Substitutions in a minibinder against a universal stress protein

The starting design was a 65-residue minibinder that laid its first strand alongside a strand of its target, a universal stress protein from Hyphomicrobiales. All structures, and all verdicts on whether binding rose, fell or held steady, were computed rather than measured.

Target sequence: MYKSILVPVDIAEPEMAEPAIAAATSFAKASGGAVRLVYVRSLVPVTYMEFVPAGFDAEQQEDAEAKLAAIAAKIDLPEAQVSAKVLIGSVHGEVLAEADASGADLVVIGSHEPGILAYVIGSNASSIVRRAKCSVLVVR

Starting binder: SLYEKAREAFILKAPLNEESVKEAKEFKKAVVKFLEKKIANTGYRVVVEREEDDDNVYFFIMVLP

Modelled complex:
């Protein structure tokens, strides 16, 4: 059963990740495995870099890390079985790279749109589902 | 589609290798068993559809009226 579970989370809408987190938590309890939450920050476009105050990126990283850690702290698992990581880049690219790097055997992603299969999986979720080298669970 | 009509739905994708497909099948059985217990007196039913491409197998697990 799955022992290394990766869960992408949008810290701006943490309630949207609740079904995926709940599923991953249940699996980790059953397997004795670990859950890692990831949030992917967008890069600031180069054309706007000159308007960004010194230290802005570090502040954004620290804020994202604090918010993700707060979400992780609510997970009903031993602290040693929960981790959080904030990445920067494209959502699907960074999630796929982290799944490989961490040795994830399951990625759990949420989909809140009831709809047609081809259209329901967002472009990032569809890319993750099709391209991941591990199993992926999509939860509605 | 059936997915759109489902009250609850899950998509489980596994890469096409013996180990991953075996794990996915065992997980699918566990999810179906859980859902059947949850909906036992509701008139709803669990439907599973399997699809496959060159690289992956997909299980669509759906709760339908």
């Amino acid at each position: 059963m799955y022992k290394s579970i990766l869960v992408p989370v949008d810290i701006a809408e943490p309630e949207m990740a609740e079904p995926a987190i709940a599923a991953a938590t249940s699996f980790a309890k059953a397997s004795g495995g670990a859950v890692r939450l990831v949030y992917v920050r967008s890069l600031v476009p180069v054309t706007y870099m000159e308007f960004v105050p010194a230290g802005f990126d570090a502040e954004q990283q620290e804020d994202a890390e604090a918010k993700l850690a707060a979400i992780a702290a609510k997970i009903d698992l031993p602290e040693a079985q929960v981790s959080a990581k904030v990445l920067i880049g494209s959502v699907h690219g960074e999630v796929l790279a982290e799944a490989d790097a961490s040795g994830a055997d399951l990625v759990v992603i949420g989909s809140h749109e009831p709809g047609i299969l081809a259209y329901v999986i967002g472009s990032n979720a569809s890319s993750i589902v099709r391209r991941a080298k591990c199993s992926v669970l999509v939860v509605r | 589609s059936l997915y759109e009509k489902a009250r609850e739905a899950f998509i489980l994708k596994a890469p096409l290798n013996e180990e991953s497909v075996k794990e996915a099948k065992e997980f699918k059985k566990a999810v179906v068993k859980f859902l059947e217990k949850k909906i036992a007196n509701t008139g709803y039913r669990v439907v599973v559809e399997r699809e496959e491409d060159d690289d992956n197998v997909y299980f669509f697990i759906m709760v339908l009226p």

Binder I11 and K13 paired through backbone hydrogen bonds with target V138 and V136. The K13 side chain also hydrogen-bonded to the backbone of target V129, A132 and C134. Binder F10 and L12 covered target L137, while binder F27, on a helix, rested against target M1, Y2, F27 and L137. Near the binder's N terminus, Y3, A6 and A9 met target R140. Each candidate was made from, and compared with, the best design so far, called the incumbent.

The first candidate, K13→H, was predicted to bind far worse. Lysine had reached three backbone sites on the target, whereas the histidine variant could not be placed reliably. Histidine is shorter and usually uncharged, so it probably could not replace an ammonium group among backbone carbonyls.

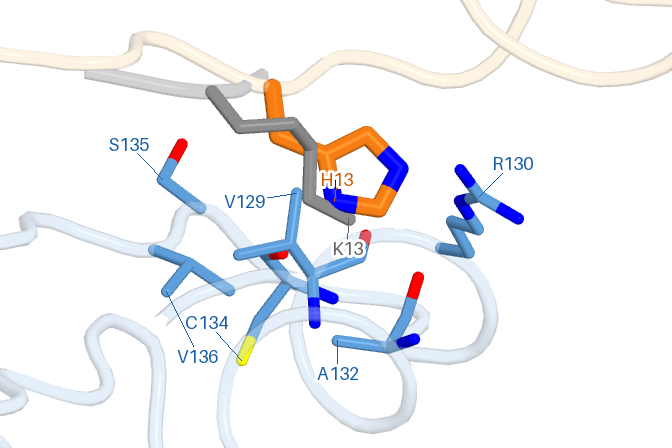
Binder K13→H near target V129, A132, C134 and V136, with the old side chain gray, the new one orange and target residues blue. Here and below, any dashes link polar atoms that lie close in one sampled model; only those that persist from model to model count as bonds in the text.

E4→Y/K13→G/F60→V also made predicted binding far worse, leaving no dependable pose. Glycine removed the hydrogen-bonding side chain at position 13, and valine shrank the group that had touched target L117. Binder E4 had only grazed the target. Losing lysine was a plausible cause, though the effects were not separated.

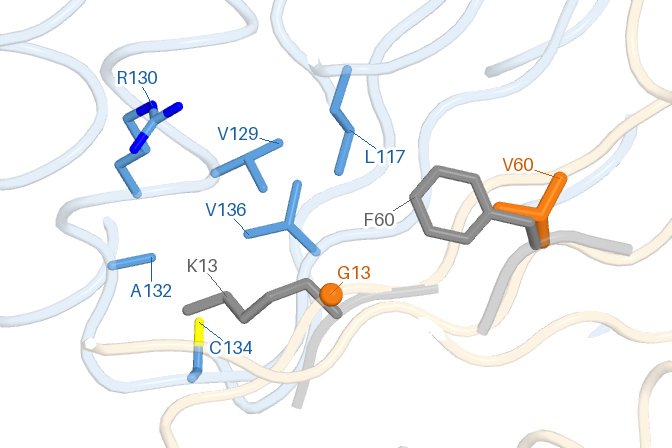
Binder K13→G/F60→V with target L117, V129, A132 and C134.

With Y3→L/L12→Y/F27→I, the binder was again expected to bind far worse. Its position on the target became uncertain. Binder Y3 had contacted target G115, V120 and R140, and binder L12 and F27 had shared target L137, so reshaping them together may have spoiled the nonpolar fit.

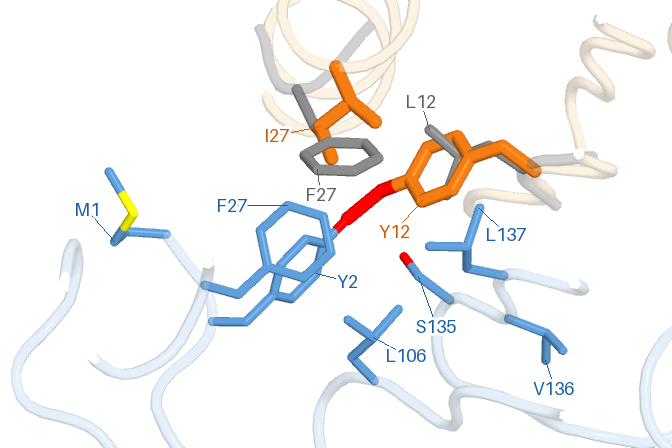
Binder L12→Y/F27→I beside target M1, Y2, F27 and L137.

N41→E was predicted to bind better and became the incumbent. This binder loop position made no lasting target contact with either side chain, and binder F27 lost its contact with target M1. The contacts did not explain the gain.

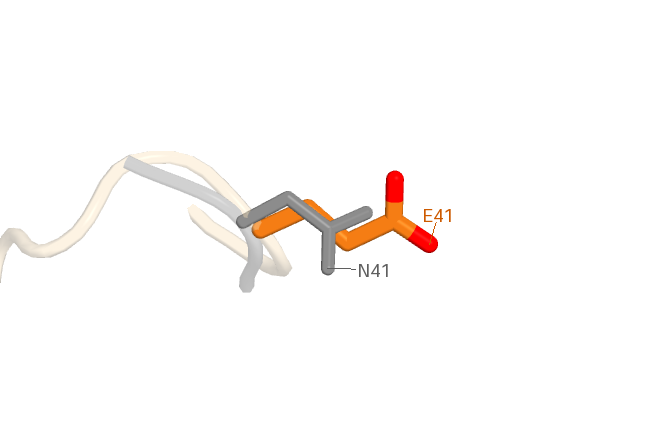
Binder N41→E, with no target residue near enough to draw.

Y3→W gave a candidate computed to bind worse. In the incumbent, tyrosine lay against target P114, G115 and R140. Tryptophan kept the latter two contacts and hydrogen-bonded to the P114 backbone. Binder A9 gained a backbone bond to target R140, but binder K13 lost one to target S135. New hydrogen bonds thus did not guarantee improvement.

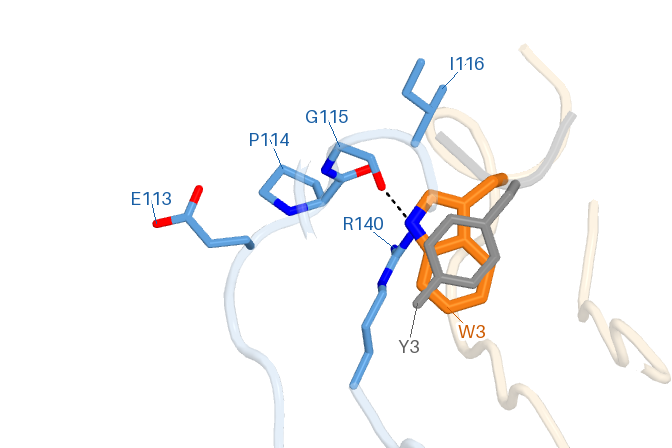
Binder Y3→W beside target P114, G115 and R140.

The candidate Y3→W/A30→E/E41→D was predicted to bind better, and all three substitutions were carried forward. Here W3 had no stable target contact, and position 41 still had none. On the binder helix, E30 reached target M1, which alanine had not, while F27 gained target M1 and L106 and F34 gained target A23. Fuller helix packing may explain the improvement, but no single substitution could be credited.

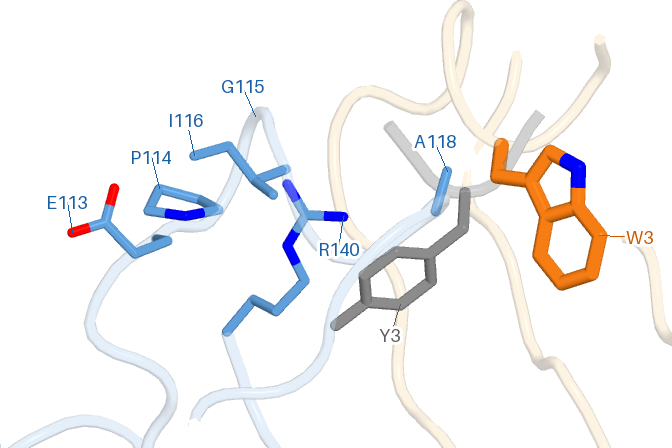
Binder Y3→W with target P114, G115, I116 and R140.

After L35→Y, modelled binding was worse. Neither residue at this helix position steadily touched the target, yet binder F27 lost target L106, and binder F34 lost target A23 and S26. The larger side chain may have disturbed the seating of the helix indirectly.

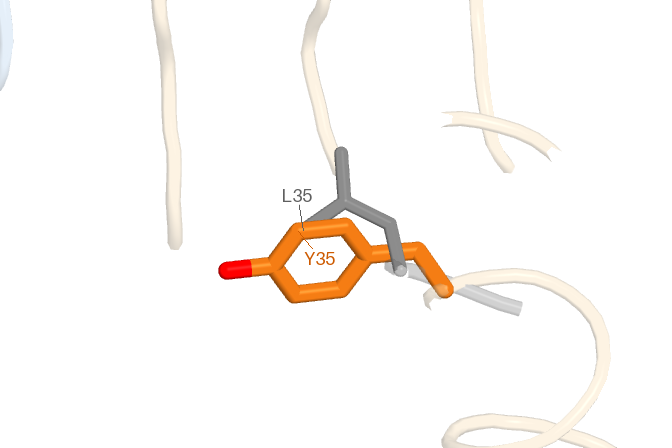
Binder L35→Y, with the old binder laid onto the new pose and no target residue close enough to draw.

W3→E/A9→D/K13→Y was expected to bind worse. Position 3 stayed out of steady contact, and D9 exchanged packing against target R140 for a backbone hydrogen bond. Y13 preserved the strand pairing and leaned on target V129 and V138, but lacked lysine's side-chain hydrogen bonds. Binder I11 and F27 also lost packing against target V138 and L137, respectively. These losses probably outweighed the new bond.

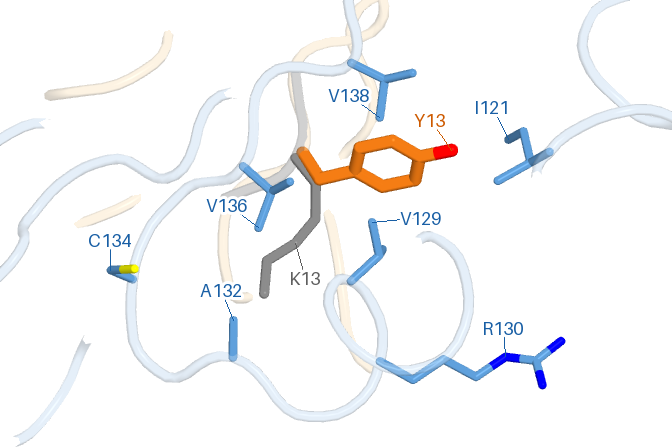
Binder K13→Y among target V129, A132, C134, V136 and V138.

The single substitution L12→G was predicted to make binding far worse. Leucine had covered target L137, and without it no trustworthy pose emerged. Glycine offers no side chain to bury and makes a strand more flexible, and either effect could have undermined the pairing.

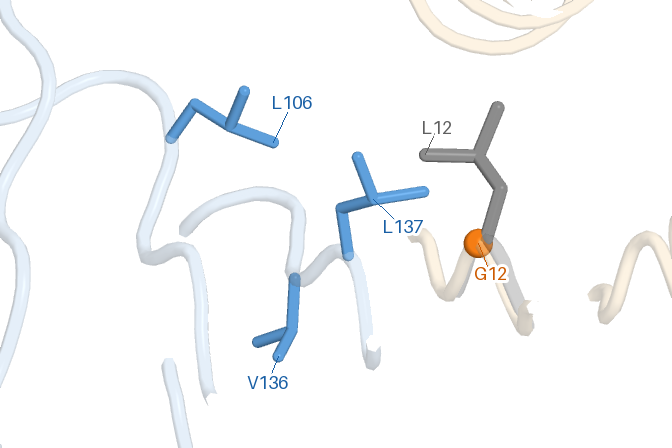
Binder L12→G laid onto the earlier design's pose, near target L106, V136 and L137.

For I11→T/K13→I/F27→N, the prediction was likewise far worse, with no settled placement. Polar side chains replaced binder I11, which had touched target V138, and binder F27, which had covered a largely nonpolar patch. Meanwhile a hydrocarbon replaced the hydrogen-bonding lysine. Each change plausibly mismatched its surroundings.

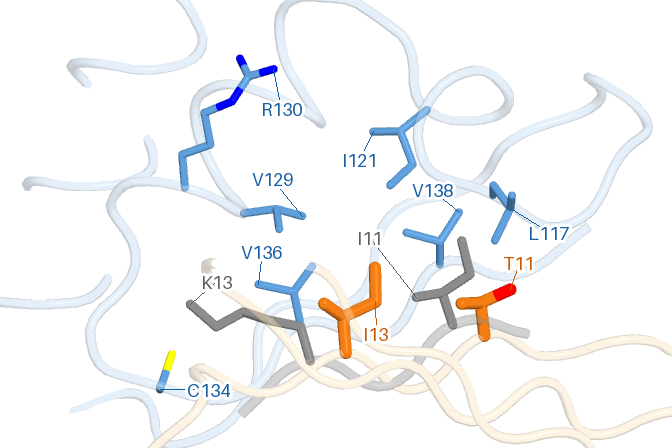
Binder I11→T/K13→I with target V129, C134, V136 and V138.

I11→P/K13→R/F34→Y was computed to bind far worse. Most local contacts survived: proline touched target V138, arginine bonded to the same backbone sites as lysine, and tyrosine met target A23, S26 and F27. However, the pose shifted, position 13 stopped packing against target V136, and binder A9 lost target R140. Proline, which lacks a backbone NH, may have strained the strand, but its effect was not isolated.

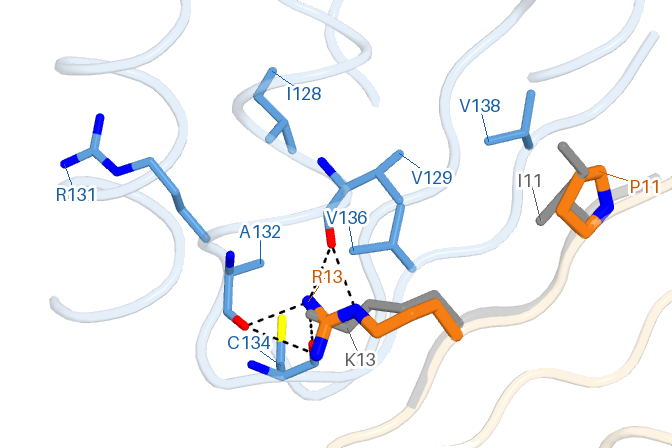
Binder I11→P/K13→R near target V129, A132, C134 and V138.

Y44→D left predicted binding essentially unchanged, and the incumbent stayed. Neither side chain at this loop position engaged the target consistently, which fitted the outcome, although binder A9 lost its packing against target R140.

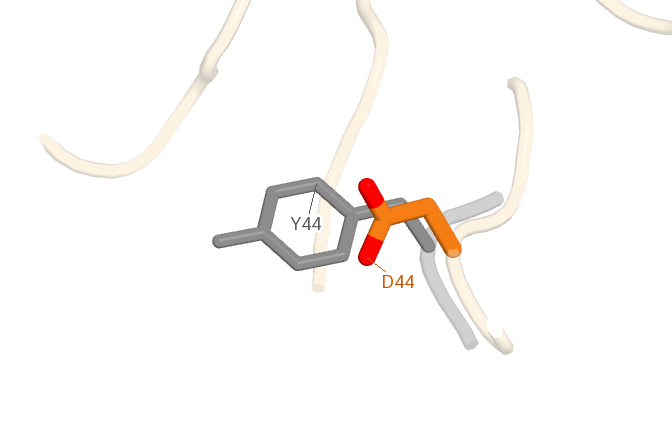
Binder Y44→D, with no target residue within drawing range.

With A9→L/K13→P/A24→L, predicted binding became far worse, and the binder's placement was left in doubt. Binder A9 had rested on target R140, and binder A24, on the helix, had grazed target Y2. Proline at position 13 could supply neither lysine's side-chain bonds nor a backbone NH for strand pairing, making it a likely cause, though the two bulkier leucines may have contributed.

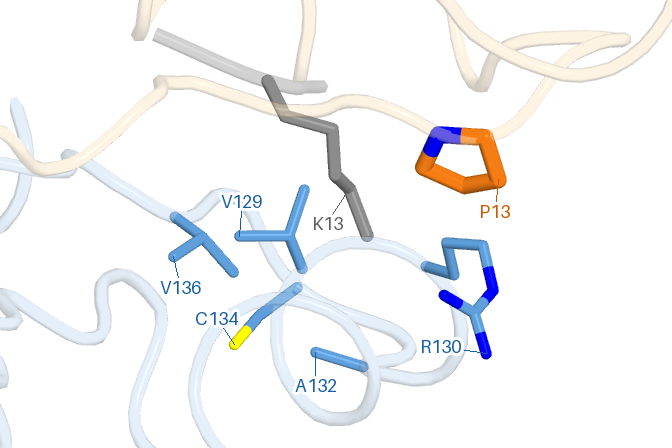
Binder K13→P laid onto the earlier design's pose, near target V129, A132, C134 and V136.

F10→M/K28→R/Y44→D was predicted to bind better and became the incumbent. Methionine covered target L137 and V139 as phenylalanine had, while positions 28 and 44 made no persistent target contact before or after. Since Y44→D alone had been neutral, the other substitutions or the combination probably mattered. Flexible methionine may fit this surface more comfortably, but the contacts showed no clear cause.

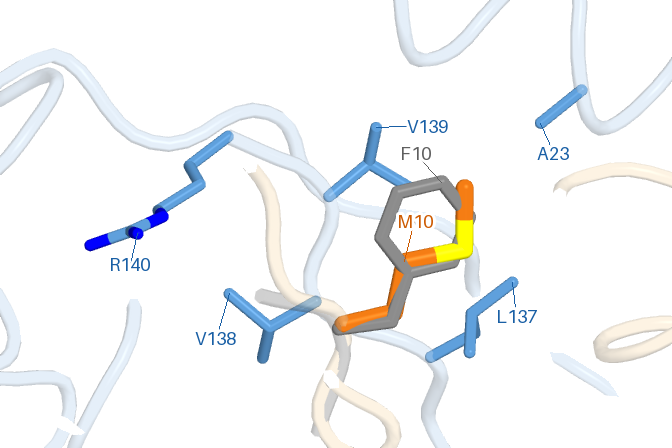
Binder F10→M beside target A23, L137 and V139.

E4→H/A14→L/F27→S produced far worse modelled binding. H4 merely brushed target R140, and L14 made fuller contact with target S135 than alanine had. S27 hydrogen-bonded to target Y2 but gave up the ring's packing against target M1, Y2, F27, L106 and L137. Other contacts rearranged, with binder V31 moving from target F27 to L137. One polar bond was probably poor compensation for so much buried surface.

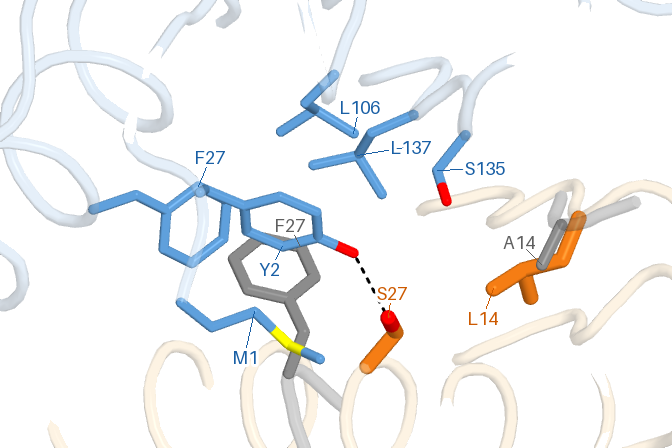
Binder A14→L/F27→S with target Y2, F27, L106, S135 and L137.

The candidate E23→D/V31→E/Y58→R was expected to bind far worse and could not be positioned with confidence. Binder E23 had rested on target Y2 near the like-charged target D105, binder V31 had touched target F27, and binder Y58 had skimmed target V129. Placing a carboxylate against the ring of target F27 was one possible cause.

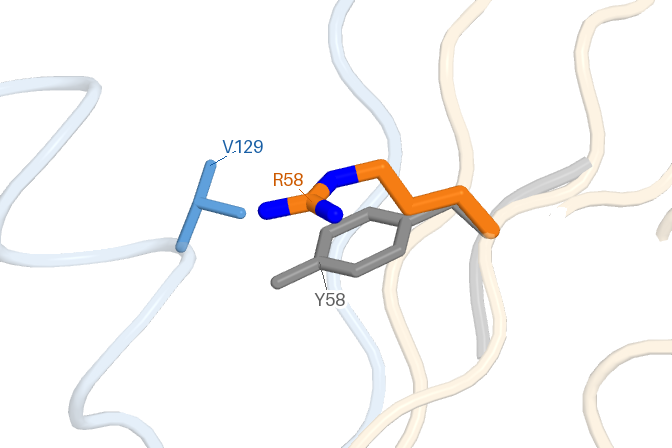
Binder Y58→R laid onto the earlier design's pose, near target V129.

E8→K/A9→L/K13→P was predicted to bind far worse, again without a reliable pose. Binder E8 had only just reached target R140, against which binder A9 had packed. Lysine at position 8 might repel that arginine, but removing both the side-chain bonds and the backbone NH of binder K13 seemed the likelier problem.

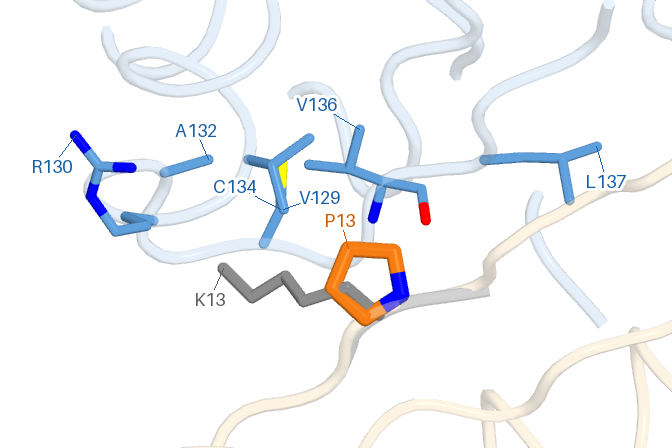
Binder K13→P laid onto the earlier design's pose, with target V129, C134, V136 and L137.

The best design overall was the F10→M/K28→R/Y44→D candidate, which differed from the start by Y3→W/F10→M/K28→R/A30→E/N41→D/Y44→D. It was predicted to bind far better than the starting design, with a confidently modelled interface in which binder W3 rested on target L117.

Final binder: SLWEKAREAMILKAPLNEESVKEAKEFRKEVVKFLEKKIADTGDRVVVEREEDDDNVYFFIMVLP

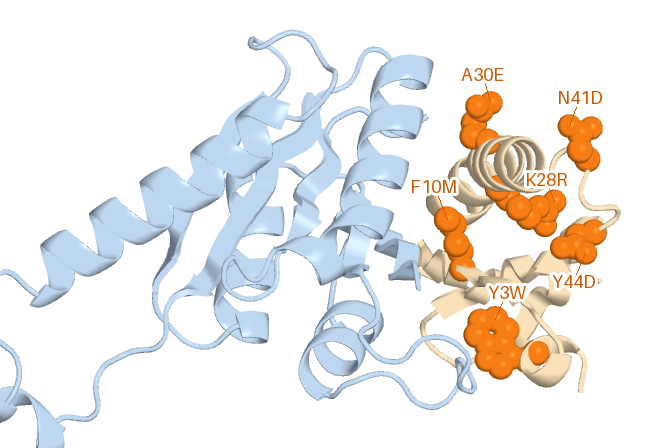
The final complex, with the target pale blue, the binder pale orange and side chains that differ from the start as orange spheres.

The predictions favored a binder strand paired with target V136 and V138, carrying nonpolar side chains at positions 10 to 12 and lysine at 13 to reach the backbone of target V129, A132 and C134. Single substitutions supported binder L12 and K13 most directly. The predictions also favored a binder helix presenting aromatic F27 and F34, nonpolar V31 and the long side chain of E30 to the target's N terminus and the surface around target A23 and F27. They disfavored every candidate that replaced binder K13 or F27 or introduced glycine or proline into the pairing strand, although most of those changes came in combinations.